# Nanobody design against an SbtR-like C-terminal domain

The target is the SbtR-like C-terminal domain-containing protein, a transcriptional regulator from the Terrabacteria group. Its sequence, which may cover only one domain, is: MLAAYALMTYERPHGTELAALVHRGEHIARAQQQLSDFIRDLLTEGAETGDVRDDVAPDELASYCLHALAAASSLPSKAAVRRLVMVTLAGLRPPR

The binder is a 121-residue nanobody that starts as: QVQLQESGGGLVQPGGSLRLSCAASGRDPNAVAASWFRQAPGKEREFVATATLRGPTTFYADSVQGRFTVSRDNAKNTVYLQMNSLKPEDTAVYYCAIYSFRNLGDDNGYWGQGTQVTVSS

The predicted pose of the binder on its target:
Amino acid sequence: MLAAYALMTYERPHGTELAALVHRGEHIARAQQQLSDFIRDLLTEGAETGDVRDDVAPDELASYCLHALAAASSLPSKAAVRRLVMVTLAGLRPPR
Amino acid sequence: QVQLQESGGGLVQPGGSLRLSCAASGRDPNAVAASWFRQAPGKEREFVATATLRGPTTFYADSVQGRFTVSRDNAKNTVYLQMNSLKPEDTAVYYCAIYSFRNLGDDNGYWGQGTQVTVSS
Repeated sequence: MLAAYALMTYERPHGTELAALVHRGEHIARAQQQLSDFIRDLLTEGAETGDVRDDVAPDELASYCLHALAAASSLPSKAAVRRLVMVTLAGLRPPR
Repeated sequence: QVQLQESGGGLVQPGGSLRLSCAASGRDPNAVAASWFRQAPGKEREFVATATLRGPTTFYADSVQGRFTVSRDNAKNTVYLQMNSLKPEDTAVYYCAIYSFRNLGDDNGYWGQGTQVTVSS
């Protein structure tokens, strides 16, 4: 799921006209909020199961995930995107 | 362990509707999300939609936003995909998957065998 979102961000077309750019910006903001809400709910459940750290608020972890994965569009390959996802997931694990 | 079986696929005309079901047998108490993916011939598998298993939150791919709806019936241990305003581009094998944080890699979730959806005149 997170890998799928990161890959969608990497593969997004870059062609633009001014009107299309403004409309795309509004669409991206709505999609980011929907994804942020989804990630926050997942992280809340993961903390309850002991799979996600509970010493950081779910809203803060969700922001970490969303911004880390937004970097996918600047990465040079799908392999780099998959490595970014793995690093992001590692940051969610409970402290030792 | 969780075993998944998709059903509800078929042949439908453009503009039509289908409802897919993903029935789960067994439980993983660490499972947190269910997702739908699809794969058309000659294409890579693509994300369609996801829902949390216990909360109200969903997320959709741009190509299906506003046309597809994920829901679930926890009493039946089943996840649904309502597909409306179907287009020929929606033709694919549809798969459901269930994830925990322990198996978030693409290949590590629980997966069904798939159900074929064909949208054609």

The site is mostly helical. It combines the target's nonpolar Leu35, Phe38 and Leu42 with its acidic Asp37, Asp41, Glu45 and Glu48, and takes in the N-terminus and a loop bearing Asp51 and Val52. At the start, the binder's CDR2 lies along target residues 34 to 45, and CDR3 reaches the loop.

All structures and binding outcomes here come from computation, with nothing measured. Numbering runs sequentially along each chain and follows no antibody scheme. Each candidate is compared with the parent sequence, the best design up to that point, and every change is in the binder.

## CDR2 and the nonpolar contacts of CDR3

The first candidate combines Leu53 to Val with Gly55 to Ser in CDR2 and is predicted to be tolerated. Either side chain at 53 only grazes target Glu45. Ser55 keeps the backbone hydrogen bond to Glu45 and adds another, without a clear benefit. The parent sequence stays.

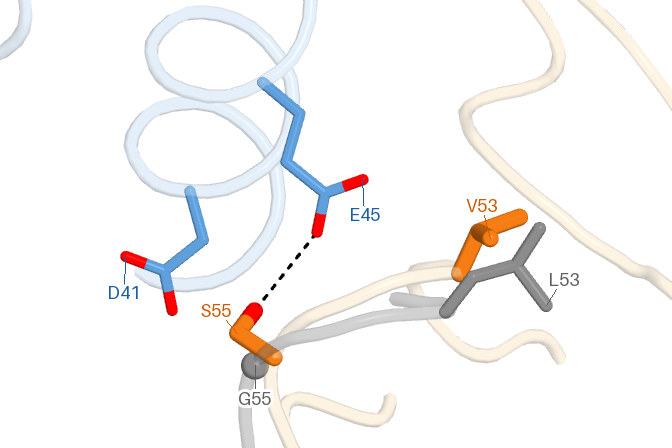
Gly55 to Ser and Leu53 to Val near target Asp41 and Glu45, with old side chains in gray, new ones in orange and target residues in blue. Dashes in these pictures mark polar contacts in a single prediction; the text follows the consensus of the predictions, so the two can differ.

In CDR3, Phe101 to Ile together with Asp106 to Asn is also predicted to be tolerated, and is not kept. Phe101 rests against target Leu42, Leu43, Gly46, Asp51 and Val52, while the smaller Ile gives up Leu43 and Gly46. Asn106 brushes target Met86, where Asp had no steady contact.

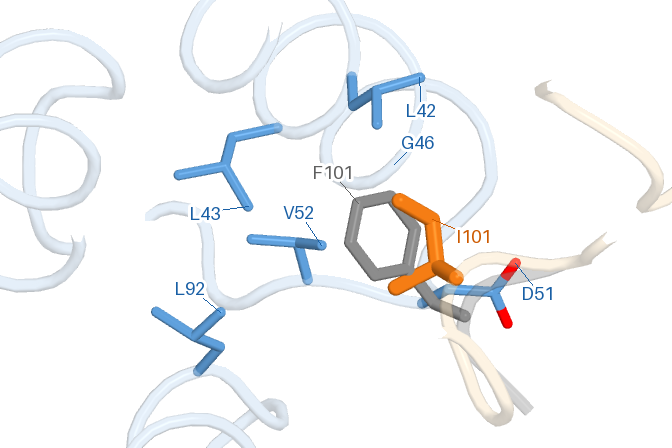
Phe101 to Ile beside target Leu42, Leu43, Gly46, Asp51 and Val52.

Pairing Phe59 to Leu in CDR2 with Tyr99 to Asn in CDR3 is predicted to be neutral, leaving the parent sequence in place. Leu59 reaches the same target residues as Phe (Tyr5, Gln34, Leu35 and Phe38), which suggests that this patch does not require an aromatic ring. Neither residue at 99 holds a steady contact.

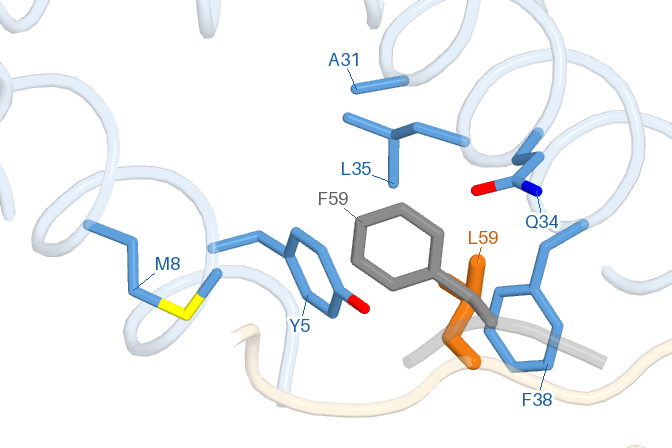
Phe59 to Leu among target Tyr5, Gln34, Leu35 and Phe38.

On its own, Phe101 to Ile is predicted to be tolerated. Ile again keeps target Leu42, Asp51 and Val52 while losing Leu43 and Gly46, so those lost contacts seem dispensable. The change is not adopted here.

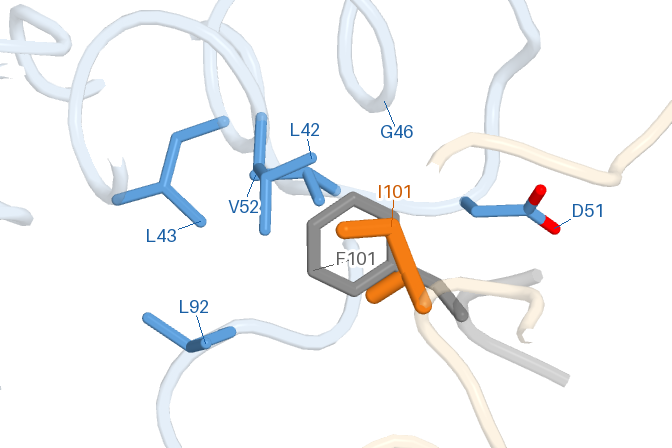
Phe101 to Ile with target Leu42, Leu43, Gly46, Asp51 and Val52.

The next candidate carries Gly55 to Arg and Thr58 to Pro, and is predicted to be advantageous. Arg55 preserves the backbone hydrogen bond to target Glu45, while Pro58 loses Thr's faint contact with target Gln34 and Phe38. The binder's Arg54 switches its salt bridge from Glu45 to Glu48, and its Thr52 gains contact with target Asp41. Extra positive charge may suit this acidic surface, and proline may stiffen the loop, but their effects cannot be separated. Both changes enter the parent sequence.

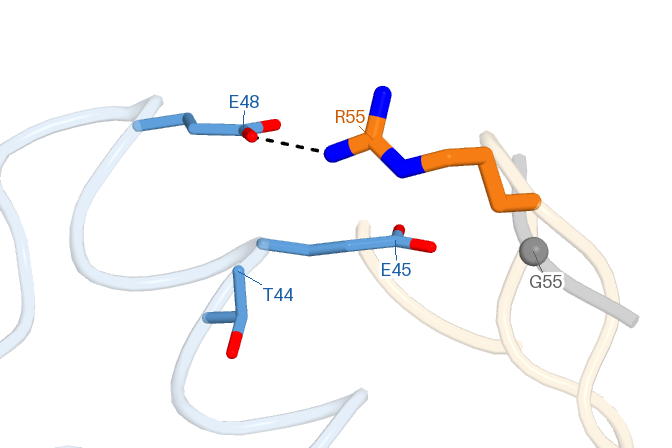
Gly55 to Arg near target Thr44, Glu45 and Glu48.

Tyr99 to Phe, made alone, is predicted to be advantageous and is carried forward. In this parent sequence Tyr99 lies against target Met1, whereas Phe99 has no steady contact. The contacts therefore do not explain the gain from removing the hydroxyl.

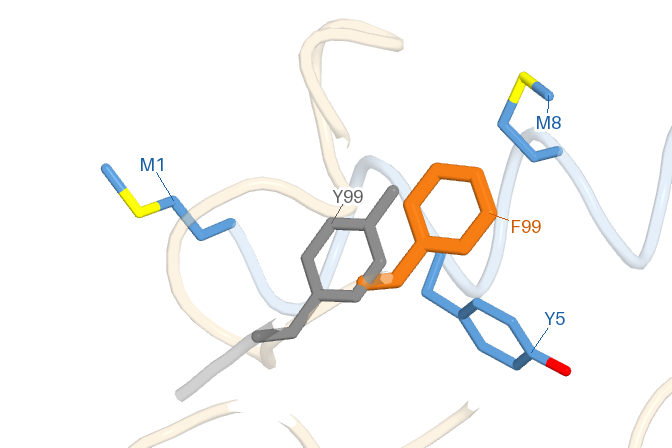
Tyr99 to Phe near target Met1, Tyr5 and Met8.

## The Glu45 and Phe38 surfaces

Leu53 to Pro is predicted to be severely damaging and is discarded. By now the backbone of Leu53 hydrogen-bonds to target Glu45, which Pro only grazes. The binder shifts, and its Arg54 also loses a backbone bond to Glu45. Since Val was tolerated earlier, the likely problem is proline's constrained backbone, which has no amide hydrogen to donate.

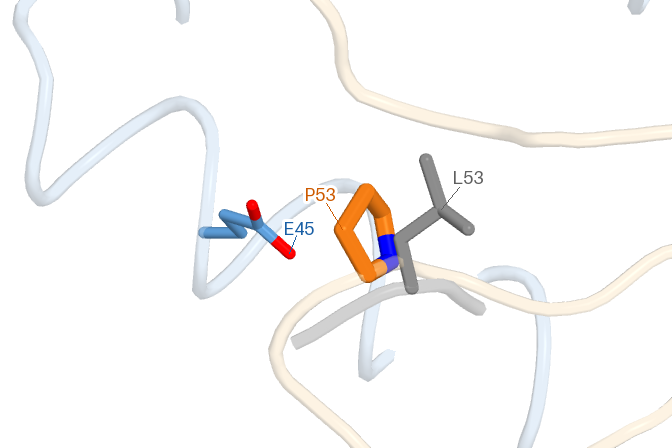
Leu53 to Pro beside target Glu45.

For Phe59 to Val with Leu104 to Val, the prediction is also strongly damaging. Val59 keeps target Gln34 and Phe38 but no longer reaches Leu35. In CDR3, Leu104 contacted target Met1 and Leu2 and formed a backbone-to-backbone hydrogen bond with Met1; Val104 meets Leu89 instead, and the binder moves. Valine may be too short at either position or both. Neither change is kept.

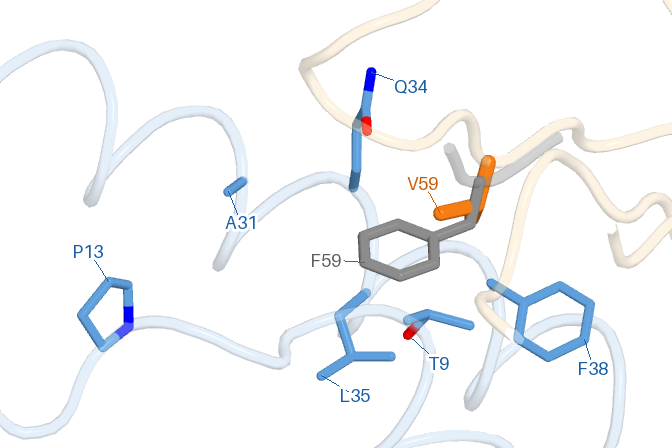
Phe59 to Val near target Gln34, Leu35 and Phe38.

Combining Pro56 to Gly in CDR2 with Phe101 to Ile is predicted to be advantageous, and this candidate becomes the parent sequence. Gly56 lightly meets target Glu45, where Pro had no steady contact. Ile101 retains target Gly46, Asp51 and Val52 but leaves Leu42 and Leu43. As the binder repositions, its Thr52 gains a hydrogen bond to Glu45, and its Arg55 settles against target Asp41 and Glu45. Ile101 alone was neutral earlier, so a more flexible CDR2 is a plausible cause, although Gly56 is never tested alone.

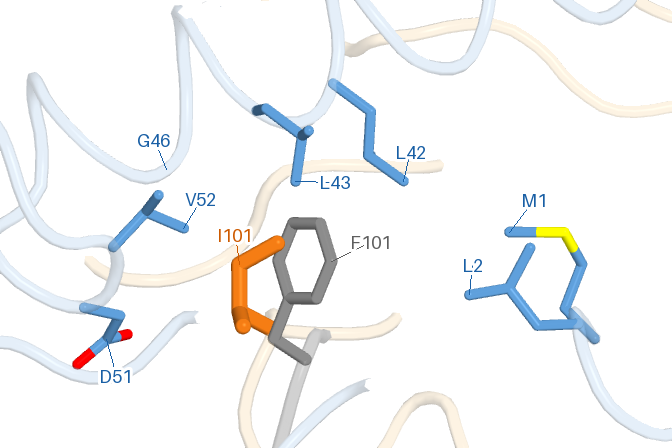
Phe101 to Ile near target Leu42, Leu43, Gly46, Asp51 and Val52.

Thr52 to Ser alongside Phe99 to His is predicted to be damaging, so both are dropped. Thr52 sits against target Phe38, Asp41, Leu42 and Glu45 and hydrogen-bonds to Glu45. Ser keeps Phe38 but bonds to Asp41 instead, and binder residues 53 to 55 lose their backbone bonds to Glu45. His99 only skims target Met1, which Phe99 contacts in this parent sequence.

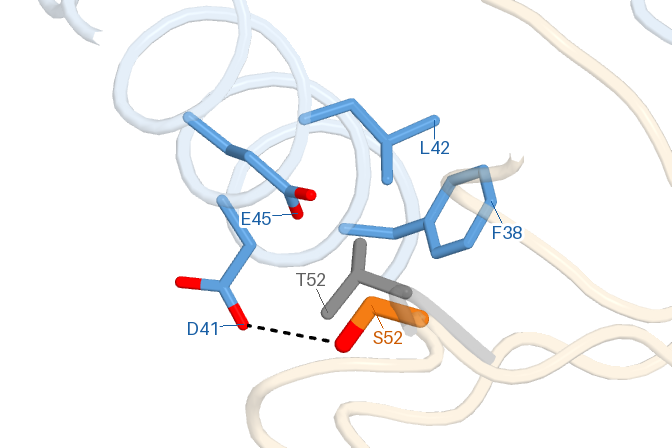
Thr52 to Ser among target Phe38, Asp41, Leu42 and Glu45.

A candidate with Arg55 to Asp and Ile101 to Leu is likewise predicted to be damaging and is set aside. Arg55 forms salt bridges with target Glu45 and Glu48. Asp loses them and puts a negative charge beside target Asp41, while the hydrogen bonds from binder residues 52 to 54 to Glu45 disappear. Leu101 trades target Gly46, Asp51 and Val52 for a glancing contact with Leu42. Either charge repulsion or the poorer fit at 101 could be responsible.

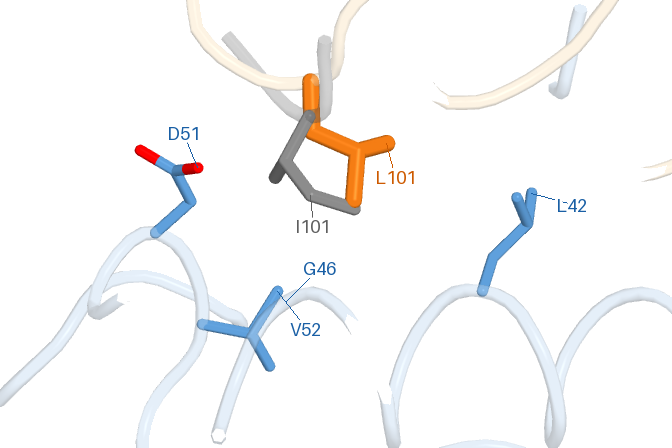
Ile101 to Leu near target Leu42, Gly46, Asp51 and Val52.

Tested alone, Thr52 to Ser is predicted to be damaging, and Thr stays. The hydrogen bond again moves from target Glu45 to Asp41, contact with Leu42 goes, and the binder's Leu53 and Arg55 lose their backbone bonds to Glu45. Threonine's methyl group probably fills space by the nonpolar residues and helps orient the hydroxyl.

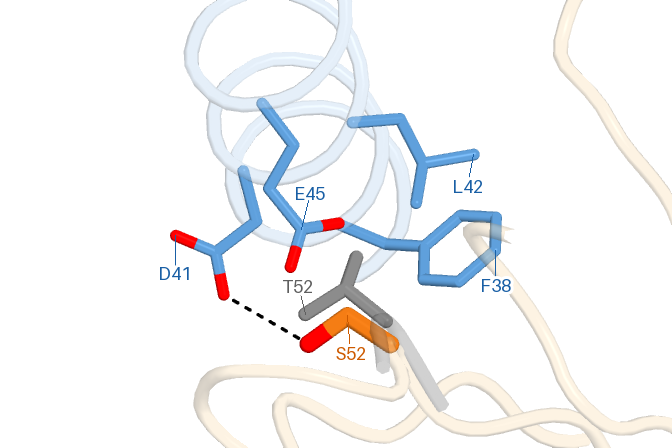
Thr52 to Ser with target Phe38, Asp41, Leu42 and Glu45.

## The Asp51 loop and the acidic helix face

Ala31 to Thr in CDR1 with Ser100 to Ala in CDR3 is predicted to be tolerated and is not taken up. Before and after, position 31 only brushes target Thr49, and position 100 target Asp51. The binder's Arg102 loses its salt bridge to Asp51 but also moves away from the like charge of target Arg93, effects that may offset each other.

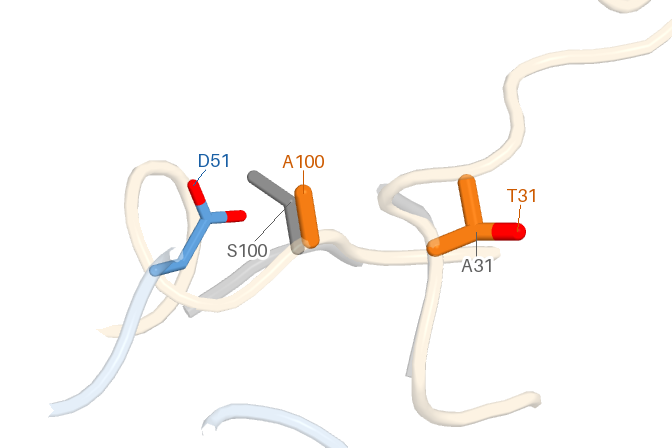
Ala31 to Thr and Ser100 to Ala near target Asp51.

Together, Arg55 to Lys and Phe99 to Val are predicted to be damaging, and the parent sequence stands. Lys keeps the backbone bond to target Glu45, but exchanges the salt bridges with Glu45 and Glu48 for one with Asp41, close to the positive target Arg40. Val99 loses target Met1. Positive charge alone may not replace arginine, though the change at 99 clouds that reading.

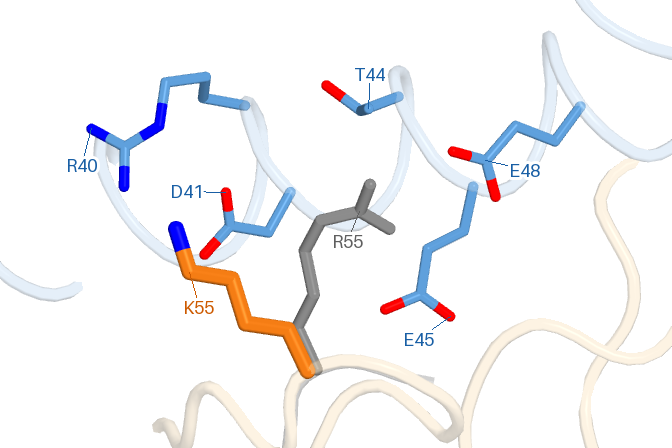
Arg55 to Lys among target Arg40, Asp41, Glu45 and Glu48.

The single CDR1 change Asn30 to Ser is predicted to be neutral and is not retained. Both side chains make only marginal contact with target Thr49 and Asp51, consistent with a position at the rim of the interface.

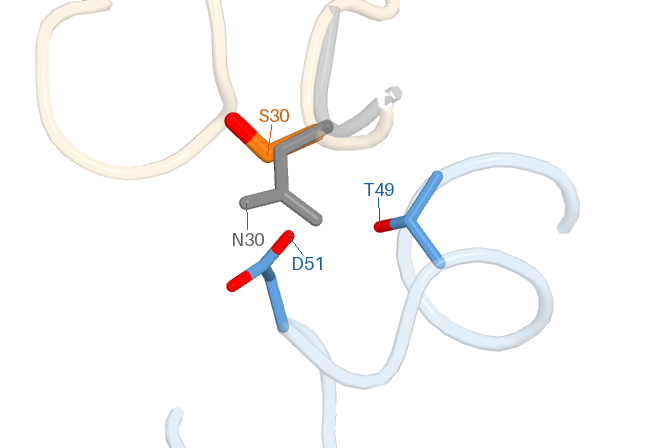
Asn30 to Ser near target Thr49 and Asp51.

Arg55 to Phe with Gly105 to Ser gives a candidate predicted to be damaging, which is passed over. Phe preserves the contacts with target Asp41, Thr44 and Glu45, including the backbone bond, but cannot form salt bridges. Ser105 in CDR3, like Gly, only skims target Ala3, Val85 and Leu89. Lost charge pairing is a plausible cause, though a backbone preference for glycine at 105 is not excluded.

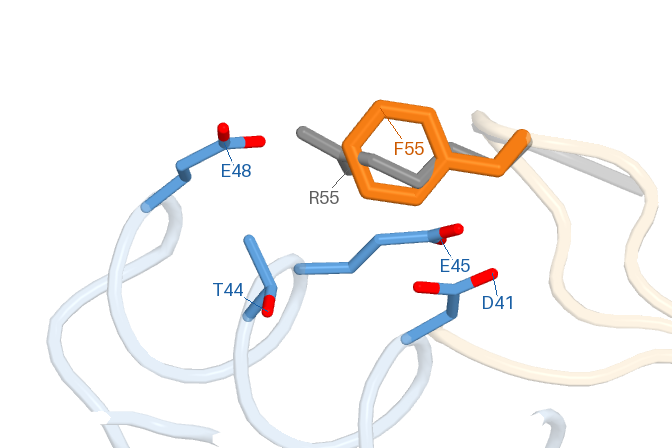
Arg55 to Phe beside target Asp41, Thr44, Glu45 and Glu48.

Changing Thr57 to Ala in CDR2 is predicted to be damaging, so Thr remains. It lies against target Asp37, Phe38 and Asp41 and hydrogen-bonds to Asp41. Ala still touches Asp41 but loses the bond and the other contacts, suggesting that this spot rewards both a hydroxyl and some bulk.

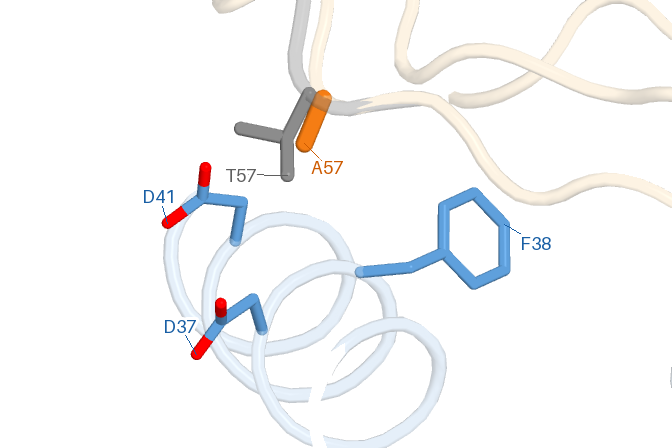
Thr57 to Ala near target Asp37, Phe38 and Asp41.

## The whole interface

The best design carries Gly55 to Arg, Pro56 to Gly, Thr58 to Pro, Tyr99 to Phe and Phe101 to Ile. It is predicted to bind far better than the starting nanobody, and its interface is modelled with confidence. Its sequence is: QVQLQESGGGLVQPGGSLRLSCAASGRDPNAVAASWFRQAPGKEREFVATATLRRGTPFYADSVQGRFTVSRDNAKNTVYLQMNSLKPEDTAVYYCAIFSIRNLGDDNGYWGQGTQVTVSS

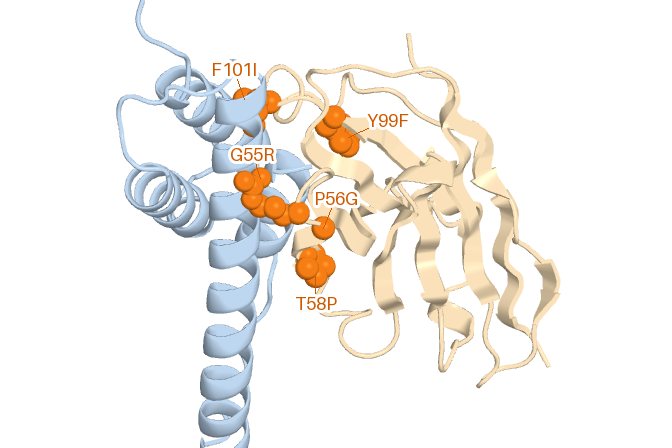
The final complex, with the target in pale blue, the binder in pale orange and side chains that differ from the start as orange spheres.

The predictions favor a CDR2 that wraps around target Glu45, using the hydroxyl of Thr52 and the backbone of residues 53 to 55. Arginines at binder positions 54 and 55 complement target Glu45 and Glu48, in a loop that also carries Gly56 and Pro58. Threonine suits both 52 and 57, where it can hydrogen-bond to an acid while touching target Phe38.

For the nonpolar contacts, the predictions favor Phe or Leu at binder position 59 against target Leu35 and Phe38, Phe at 99 and Leu at 104 near target Met1, and Ile or Phe at 101 by target Val52. Binder positions 30, 31 and 100 appear permissive toward the small residues tried.

The clearest things to avoid are proline at 53, Ser at 52 and Ala at 57. With less certainty, because they occur only in paired changes, the predictions also disfavor replacing Arg55 with Asp, Lys or Phe, and shortening 59 and 104 to valine.